Designing an antibody Fv against an HPA2-related acetyltransferase

The starting design is an antibody Fv that sits across helices and a neighboring strand of its target, a protein annotated as histone acetyltransferase HPA2 and related acetyltransferase, possibly one domain of it. Every structure and every effect on binding described here is computed rather than measured.

Target sequence: MSTYYFVAASERFLTHTDRLEEVFQERLYNYSRAGKPIDFWLVKNPKFLQLDTFQLMISAIPSPTASIISTDEKFIEFLKLRLEFVVKGTFESKNSNSHAILTSIE

Starting design: VH: EVQLVESGPALVKPTQTLTLTCSFSGFSSNAADSVDSWIRQPPGKALEWLALIASLGDLLYITYSSSLKTRLTISKDTSKSQVVLTMTNMDPVDTATYYCARGIQTDGRFRIAFGLWGRGTLVTVSS VL: QPVLTQPPSASGTPGQRVTISCSGSSSSLRNAIVSWYQQVPGTAPKLLIYGNNKRPSGVPDRFSGSKSATSASLAISGLQSEDEADYYCAALESSGSSAIVFGGGTKLTVL

Co-folded model of the target and the binder:
Amino acid sequence: MSTYYFVAASERFLTHTDRLEEVFQERLYNYSRAGKPIDFWLVKNPKFLQLDTFQLMISAIPSPTASIISTDEKFIEFLKLRLEFVVKGTFESKNSNSHAILTSIE
Amino acid sequence: EVQLVESGPALVKPTQTLTLTCSFSGFSSNAADSVDSWIRQPPGKALEWLALIASLGDLLYITYSSSLKTRLTISKDTSKSQVVLTMTNMDPVDTATYYCARGIQTDGRFRIAFGLWGRGTLVTVSS
Amino acid sequence: QPVLTQPPSASGTPGQRVTISCSGSSSSLRNAIVSWYQQVPGTAPKLLIYGNNKRPSGVPDRFSGSKSATSASLAISGLQSEDEADYYCAALESSGSSAIVFGGGTKLTVL
């Protein structure tokens, strides 16, 4: 059982924010240099948000939605503080395969 | 139409581990995305939710009844169209009919509201 | 851990309207999603209401649901003898743990 942290907003907001792209590229570079496995993802139209348990949280978000998901709580807290108009949440999953998370984007 | 069938032992001795399998069959039985659950009902008593597993893309979302969490494990094998529940340290009070169930999908959402149920399997825990 | 309380029994005569309540402790239903199930003795439950007040396909419109911050209700209008069954509410708590709790059940007798 792994805890995942996320922020969610409209896809348009999360994919058209230049500051977010810079944050992602810098973080990817640092992970690659340190040999650290990827633990954060941008997921478009995430199916987990279609589950009833998140209905109230996302009710005000324009469709289509997107989410940034991570096992690193501090990174998601940083994103919540840096990005205006996102919602923050958590979910638990037995999925420990980062490839499985990334394929859900496609 | 999808059909659900529970299978497992009818009789279990105290302290043993129970393993129940829910097998899905029918026209759409191999759907990748689903919400599946185990619910039990002791004879003459109320329904009690045990566990839920949601398969949403490659993500598995799993929740357990808080009072039974340490005794339960739920898993899903999509290649076999099966959902499996294990429950450790069985006791006579765990005697019940065990149901598997599947949530409906409406309005583009995966509902935690169970529109499909198996017929149930009675598990008796006795010496 | 929230508890859902239902009256243990209810009764009515054919043609009447019967309401079955489901109440939680103080604010346990505020952010909950309620569903209702019918169980004829010896059979598996059948979904009647989801999303607090929505009917799945095949459920007659004489079944209806409603919810407030502390309670939920199932109403059955035009009561029929085949409505004699056990009725359960269930609440999905949307606080991130996604716990599901069933009520204790109500035995409906059609007189």
């Amino acid at each position: 059982m792994s805890t995942y942290y996320f922020v969610a907003a409209s896809e348009r907001f999360l994919t058209h924010t230049d500051r977010l792209e810079e944050v992602f590229q810098e973080r990817l570079y640092n992970y690659s240099r340190a040999g650290k496995p990827i633990d954060f993802w941008l997921v478009k139209n995430p199916k987990f948000l279609q589950l009833d348990t998140f209905q109230l949280m996302i009710s005000a978000i324009p469709s289509p939605t997107a989410s940034i998901i991570s096992t690193d709580e501090k990174f998601i807290e940083f994103l919540k503080l840096r990005l205006e108009f996102v919602v923050k949440g958590t979910f638990e999953s037995k999925n420990s395969n980062s490839h499985a998370i990334l394929t859900s984007i496609e | 139409e999808v059909q659900l069938v529970e299978s497992g032992p009818a009789l279990v001795k105290p302290t043993q581990t129970l393993t129940l399998t829910c097998s899905f069959s029918g026209f759409s039985s191999n759907a990748a995305d689903s919400v599946d659950s185990w619910i039990r009902q002791p004879p003459g008593k109320a329904l009690e939710w045990l566990a839920l597993i949601a398969s949403l893309g490659d993500l598995l979302y799993i929740t357990y009844s808080s009072s039974l969490k340490t005794r339960l494990t739920i898993s899903k094998d999509t290649s076999k169209s099966q959902v499996v529940l294990t429950m450790t340290n069985m006791d006579p009070v765990d005697t019940a009919t065990y149901y598997c169930a599947r949530g409906i999908q409406t309005d583009g959402r995966f509902r935690i509201a169970f529109g499909l149920w198996g017929r149930g399997t009675l598990v008796t825990v006795s010496s | 851990q929230p508890v859902l309380t239902q009256p243990p029994s209810a009764s009515g005569t054919p043609g009447q309207r019967v309401t079955i309540s489901c109440s939680g402790s103080s604010s346990s239903l505020r952010n909950a999603i309620v569903s209702w199930y019918q169980q004829v003795p010896g059979t598996a439950p059948k979904l009647l209401i989801y999303g607090n007040n929505k009917r799945p396909s095949g459920v007659p419109d004489r079944f209806s649901g409603s919810k407030s911050a502390t309670s939920a209700s199932l109403a059955i209008s035009g009561l029929q003898s085949e409505d004699e069954a056990d009725y359960y509410c269930a609440a999905l708590e949307s606080s991130g743990s996604s716990a599901i709790v069933f009520g204790g059940g109500t035995k409906l007798t059609v007189l």

Numbering runs sequentially along each chain. Binder residues carry VH or VL, and residues without a prefix belong to the target.

In CDR-H2, VH Leu56, VH Leu59 and VH Tyr61 cover a hydrophobic patch formed by Phe48, Leu51, Phe91 and Ile101. In CDR-H3, the backbone of VH Phe110 hydrogen-bonds to Gln50 and Asp52, VH Arg111 forms a salt bridge with Asp52, and VH Ile112 rests against Leu51 and Asp52. VH Asp33 pairs with Lys47, while VL meets Asp52, Thr53 and Gln55.

1. What happens with glutamate in place of VH Asp33, threonine in place of VH Tyr61 and phenylalanine in place of VL Ser98? The mutant scores below the starting design. It has no reliable pose, so its contacts are unknown. The swaps put at risk the Lys47 salt bridge, the ring packing on Leu51 and Phe91, and a hydrogen bond from the serine to Thr53.

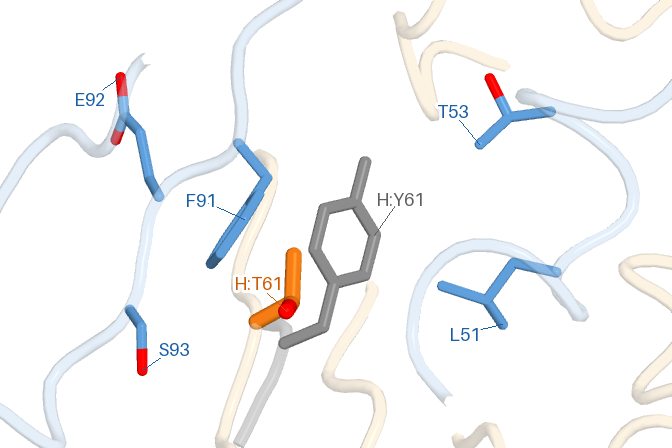
Threonine in place of VH Tyr61 near Leu51 and Phe91, with the old side chain gray, the new one orange and target residues blue. These views use one predicted model apiece and draw its polar contacts as dashes; the discussion ignores those that don't recur across predictions.

2. How about asparagine in place of VH Asp33, leucine in place of VH Ile112, and methionine in place of both VH Arg111 and VL Leu92? This is computed to be unfavorable, and the starting design stays. No dependable pose emerges, but neutral side chains cannot keep the salt bridges to Lys47 and Asp52, which may contribute.

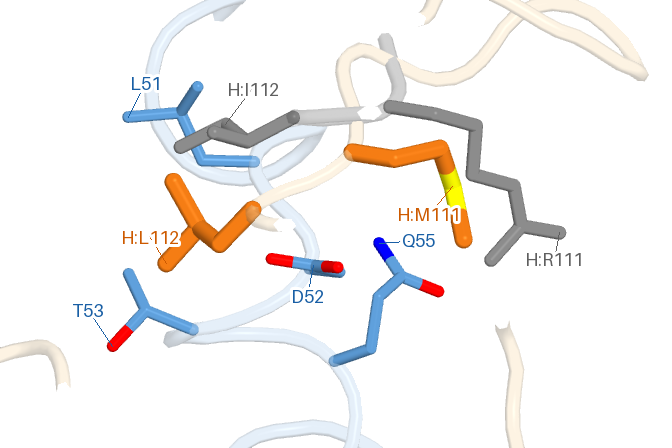
Leucine in place of VH Ile112 and methionine in place of VH Arg111, near Leu51 and Asp52.

3. What if we put tryptophan in place of VH Leu56, valine in place of VH Leu59, phenylalanine in place of VH Leu60 and leucine in place of VL Ser94? The mutant scores far above the start and becomes the current lead. Tryptophan keeps Lys47 and Phe48 and adds Leu51. Valine keeps Ile101 and trades Phe48 for Phe91 and Ile105. Phenylalanine meets Met1, with its backbone bonding to Glu92 instead of Ser93, and the VL leucine packs against Leu56, which serine only grazed. Fuller hydrophobic coverage probably helps, though no single swap can take the credit.

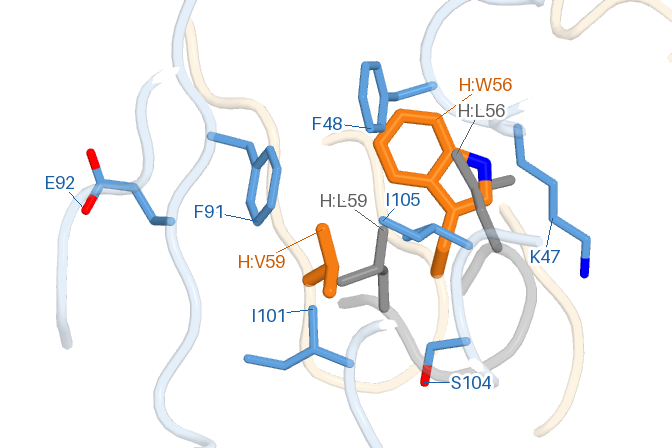
Valine in place of VH Leu59 and tryptophan in place of VH Leu56, near Phe48, Phe91 and Ile105.

4. What comes of aspartate in place of both VH Trp56 and VH Arg109, glutamine in place of VH Asp58 and methionine in place of VH Tyr61? It scores far below the current lead and cannot be placed with confidence. Plausibly, one aspartate brings charge onto the hydrophobic patch, while the other turns arginine's salt bridge with Asp52 into repulsion.

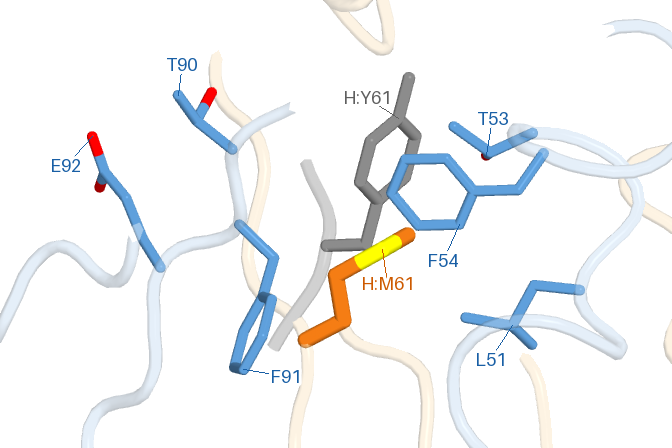
Methionine in place of VH Tyr61, near Leu51, Thr53 and Phe54.

5. And leucine in place of VH Phe60, with lysine in place of VH Phe110? The pair is computed to be favorable, and both swaps enter the current lead. Leucine packs against Lys94 rather than Met1, and lysine keeps the packing on Leu51 but not on Gln50. Both retain their backbone hydrogen bonds, suggesting that neither position needs a ring. Elsewhere, VH Asp58 shifts its backbone bond from Ser93 to Lys94, and the Lys47 salt bridge is lost.

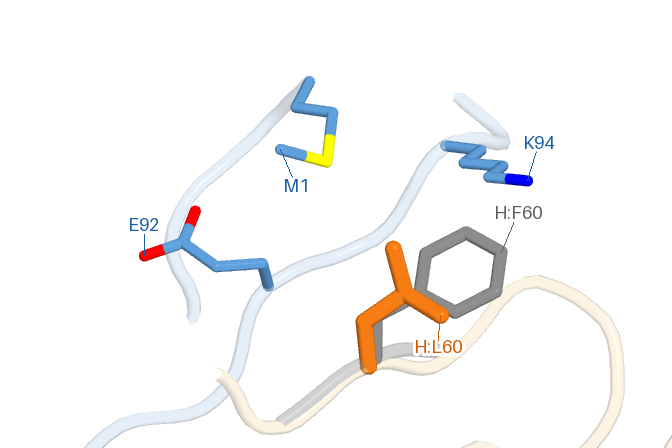
Leucine in place of VH Phe60, near Met1, Glu92 and Lys94.

6. How does a mutant fare with asparagine in place of VH Asp58, lysine in place of VH Arg109 and isoleucine in place of VL Leu94? It scores far below the current lead. Asparagine still engages Lys94 and Asn95, and isoleucine still covers Leu56 and Met57. Lysine, however, loses Asp52 and Gln55, and neighboring VH Lys110 loses its backbone bonds. A loosened CDR-H3 is the likeliest cause.

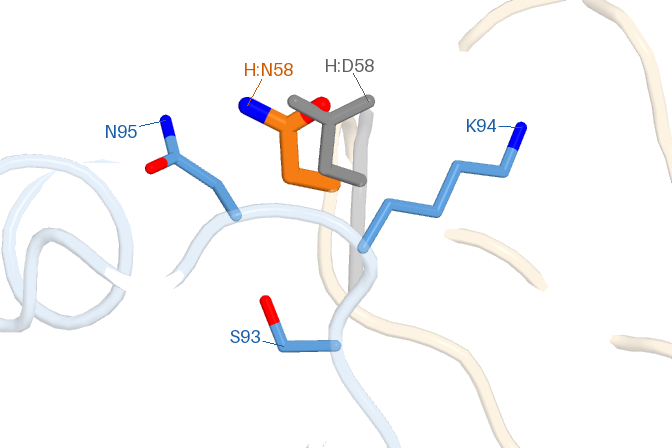
Asparagine in place of VH Asp58, near Ser93, Lys94 and Asn95.

7. What follows from isoleucine in place of both VH Trp56 and VL Asn31, plus serine in place of VL Leu94? This mutant scores above the current lead and replaces it. The VH isoleucine reaches Lys47, Phe48 and Leu51 just as tryptophan did, so a smaller hydrophobic group seems sufficient, and the Lys47 salt bridge returns. Neither new VL residue holds a steady contact, so the leucine's packing on Leu56 and Met57 appears dispensable.

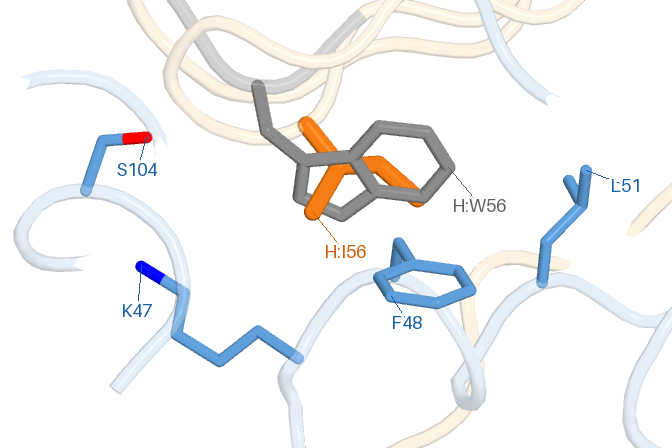
Isoleucine in place of VH Trp56, near Lys47, Phe48 and Leu51.

8. What about leucine in place of VH Gly108 and valine in place of VL Ile33? Together they are computed to be strongly unfavorable. Leucine, like glycine, only brushes the target, and the shorter valine nearly loses touch with Asp52. Yet VH Arg111 gains a salt bridge to Asp52, so the contacts do not explain so large a drop.

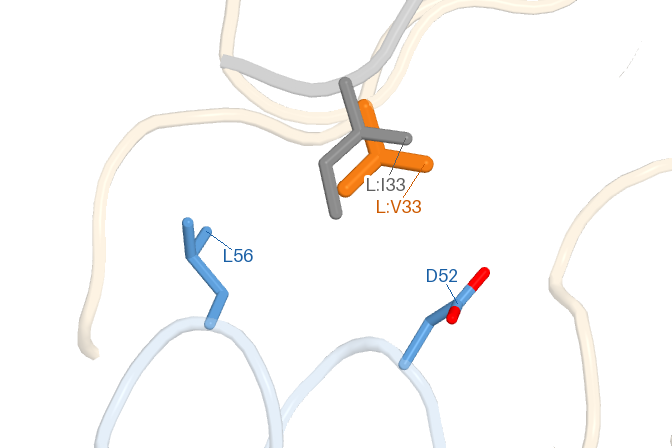
Valine in place of VL Ile33, near Asp52 and Leu56.

9. Where do we land with serine in place of VH Asp33, phenylalanine in place of VH Leu60, threonine in place of VH Tyr61 and arginine in place of VH Gly108? The mutant scores far below the current lead, and its pose shifts. Phenylalanine adds Ser93, arginine reaches Gln55 and threonine hydrogen-bonds to Thr53. But threonine gives up Leu51, serine loses Lys47 and VH Ile56 leaves Phe48. These losses apparently outweigh the gains.

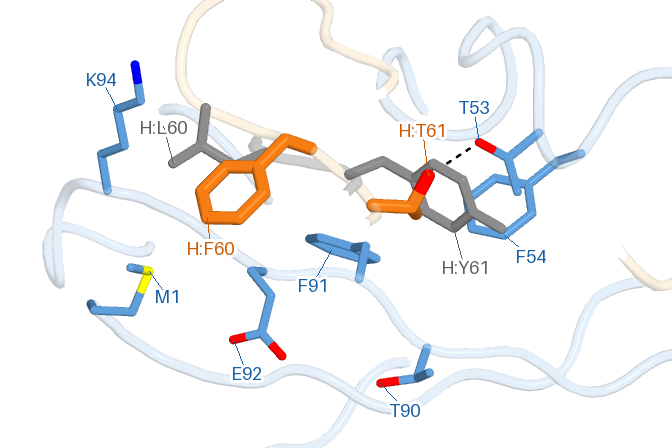
Phenylalanine in place of VH Leu60 and threonine in place of VH Tyr61, near Met1, Thr53 and Glu92.

10. What is the effect of leucine in place of VH Ile56, tryptophan in place of VH Tyr61, and valine in place of both VH Gly108 and VH Ile112? The combination is computed to be highly unfavorable and yields no trustworthy pose. Both isoleucines and the tyrosine touch Leu51 in the current lead, so shape may matter there as well as hydrophobicity.

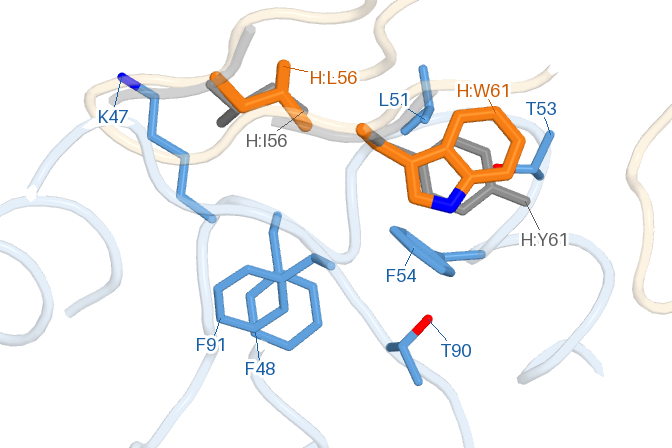
Tryptophan in place of VH Tyr61 and leucine in place of VH Ile56, near Phe48, Leu51 and Phe54.

11. What do arginine in place of VH Leu60 and histidine in place of VH Tyr61 bring? The mutant scores far below the current lead. Arginine keeps Met1 and the backbone bond but stops packing against Glu92 and Lys94. Histidine hydrogen-bonds to Thr53 and lets go of Leu51, as threonine did. VH Ala54 also leaves Leu51 and VH Ile56 leaves Phe48, which points to poorer coverage of the hydrophobic patch.

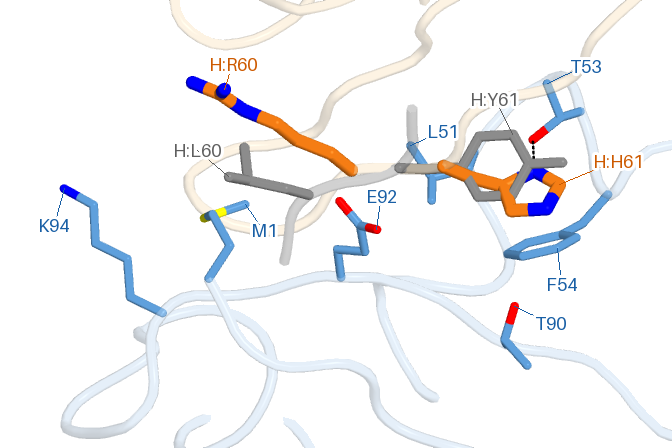
Arginine in place of VH Leu60 and histidine in place of VH Tyr61, near Leu51, Thr53 and Glu92.

12. How about tyrosine in place of VH Leu60 with lysine in place of VH Arg109? This is computed to be strongly unfavorable. Tyrosine keeps most of leucine's contacts, losing only the packing on Glu92. Lysine touches Gln55 but again makes no salt bridge to Asp52. Positive charge alone seems unable to replace arginine's longer reach and forked tip.

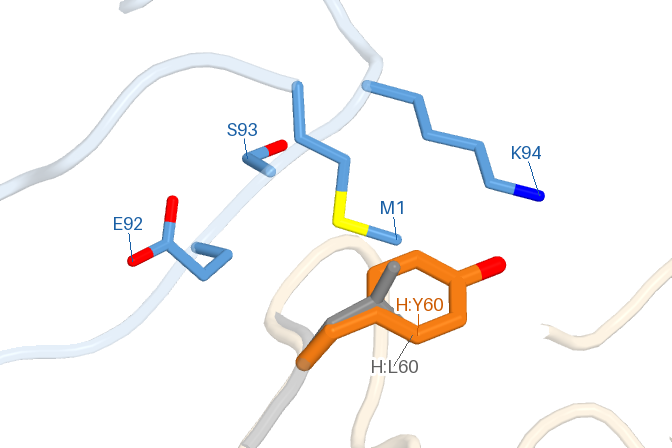
Tyrosine in place of VH Leu60, near Met1, Glu92 and Lys94.

13. And valine in place of VH Leu60 with proline in place of VH Arg111? The pair scores far below the current lead. Valine falls short of Lys94, proline hardly reaches Asp52, and VH Asp58 loses Ile101 and Ser104. Thinner packing in both loops may be responsible, and proline could also strain CDR-H3.

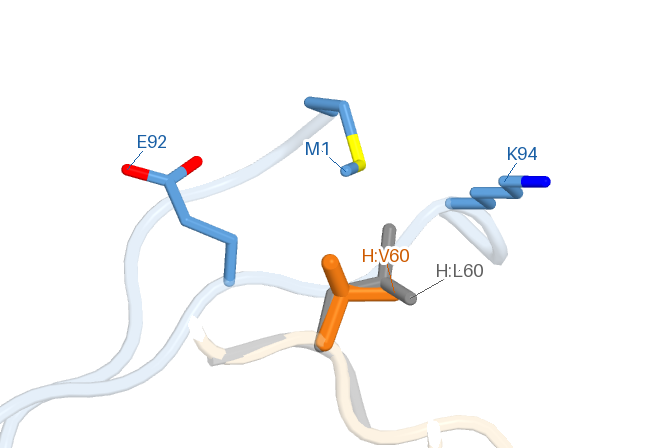
Valine in place of VH Leu60, near Met1, Glu92 and Lys94.

14. What results from tyrosine in place of VH Ile56, isoleucine in place of VH Arg109, leucine in place of VH Lys110 and lysine in place of VH Arg111? The set is computed to be very unfavorable. Tyrosine adds a hydrogen bond to the Phe48 backbone, and the new lysine still lies against Asp52. However, isoleucine cannot form the Asp52 salt bridge, and leucine drops the side-chain hydrogen bond to Gln50. Losing those polar partners probably costs more than tyrosine supplies.

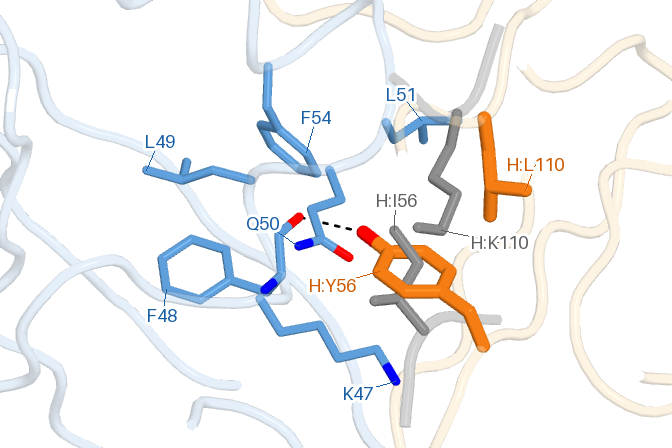
Tyrosine in place of VH Ile56 and leucine in place of VH Lys110, near Phe48, Gln50 and Leu51.

15. What happens with asparagine in place of VH Leu60 and alanine in place of VH Ile112? The mutant scores far below the current lead, and its placement is uncertain. Alanine is presumably too small to cover Leu51 and Asp52, and polar asparagine may fit poorly against Met1 and the carbon chain of Lys94.

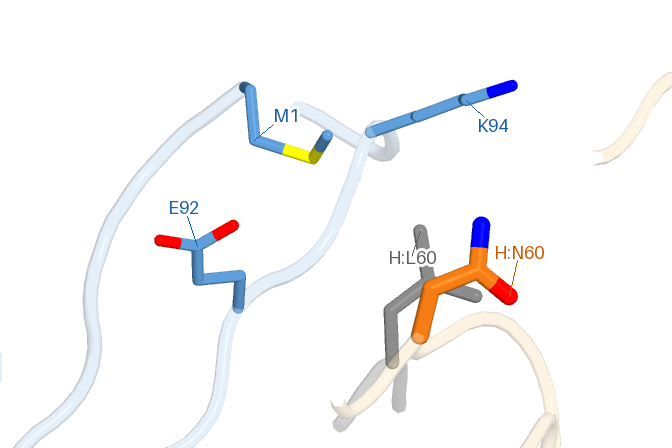
Asparagine in place of VH Leu60, laid onto the earlier design's pose near Met1, Glu92 and Lys94.

16. What of glutamate in place of VH Asp33, proline in place of VH Leu60 and isoleucine in place of VL Leu92? These are computed to be strongly unfavorable, with no reliable pose. Proline lacks an amide hydrogen and restricts the backbone, so it could disrupt the pairing with Glu92. The other swaps may disturb contacts with Lys47, Asp52 and Leu56.

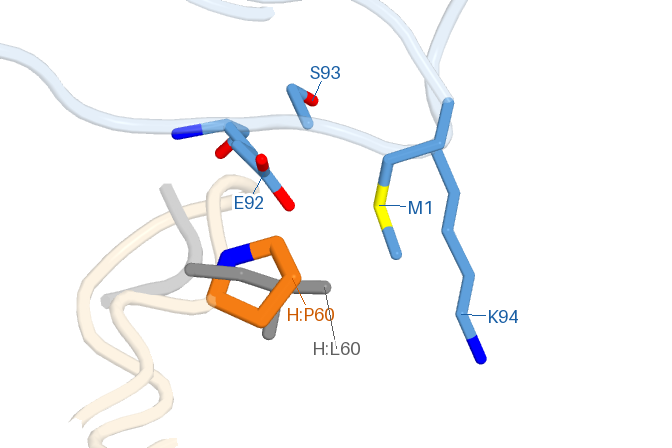
Proline in place of VH Leu60, laid onto the earlier design's pose near Glu92, Ser93 and Lys94.

17. What if we put threonine in place of VH Val59, isoleucine in place of VH Leu60 and glutamine in place of VH Arg109? The mutant scores far below the current lead. Threonine matches valine in size but leaves Phe48, Phe91 and Ile105, perhaps because its hydroxyl is costly to bury. Isoleucine's backbone bonds to Ser93 and Lys94 instead of Glu92, and glutamine hydrogen-bonds to Gln55 but forfeits the Asp52 salt bridge.

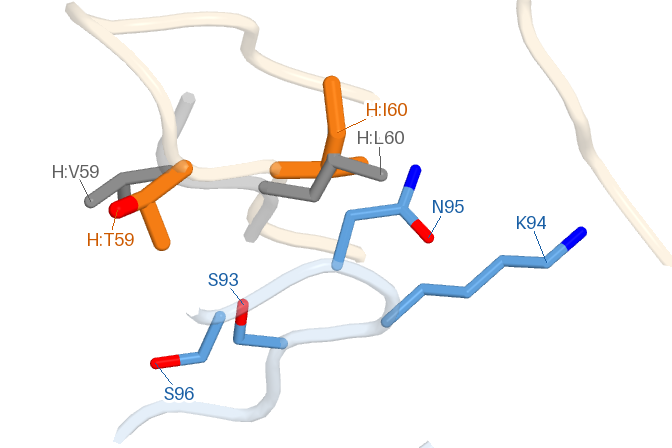
Isoleucine in place of VH Leu60 and threonine in place of VH Val59, near Ser93 and Lys94, with the old binder laid onto the new pose.

The best design overall is mutant 7, which scores far above the start and has a confidently predicted interface. It differs from the start by carrying VH Ile56, VH Val59, VH Lys110 and VL Ile31.

Final design: VH: EVQLVESGPALVKPTQTLTLTCSFSGFSSNAADSVDSWIRQPPGKALEWLALIASIGDVLYITYSSSLKTRLTISKDTSKSQVVLTMTNMDPVDTATYYCARGIQTDGRKRIAFGLWGRGTLVTVSS VL: QPVLTQPPSASGTPGQRVTISCSGSSSSLRIAIVSWYQQVPGTAPKLLIYGNNKRPSGVPDRFSGSKSATSASLAISGLQSEDEADYYCAALESSGSSAIVFGGGTKLTVL

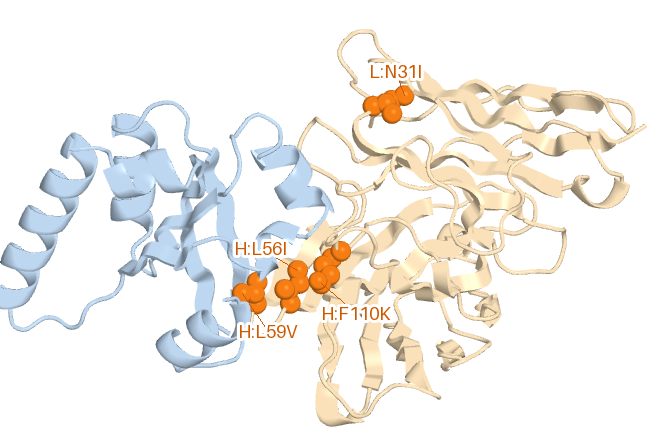
The final complex, with the target pale blue, the binder pale orange and side chains that differ from the start as orange spheres.

So what does this target want from a binder? No swap is tested alone, so each preference is an inference. The predictions favor nonpolar coverage of Phe48, Leu51, Phe91 and Ile105, supplied by compact VH Ile56, VH Val59 and VH Ile112 and by the ring of VH Tyr61. They favor backbone pairing from VH Leu60 to Glu92, with leucine's side chain against Met1 and Lys94, and from VH Lys110 to Gln50 and Asp52. Among the charges, VH Arg109 against Asp52 has the best support. VH Asp33 against Lys47 is less certain, since one mutant improves while losing that bridge. VL Ile33 and VL Leu92 add aliphatic packing around Asp52.

The predictions disfavor combinations that put small polar or charged groups on the hydrophobic patch, introduce proline into the contacting loops, or replace VH Tyr61, VH Arg109 or VH Ile112, even with close chemical relatives.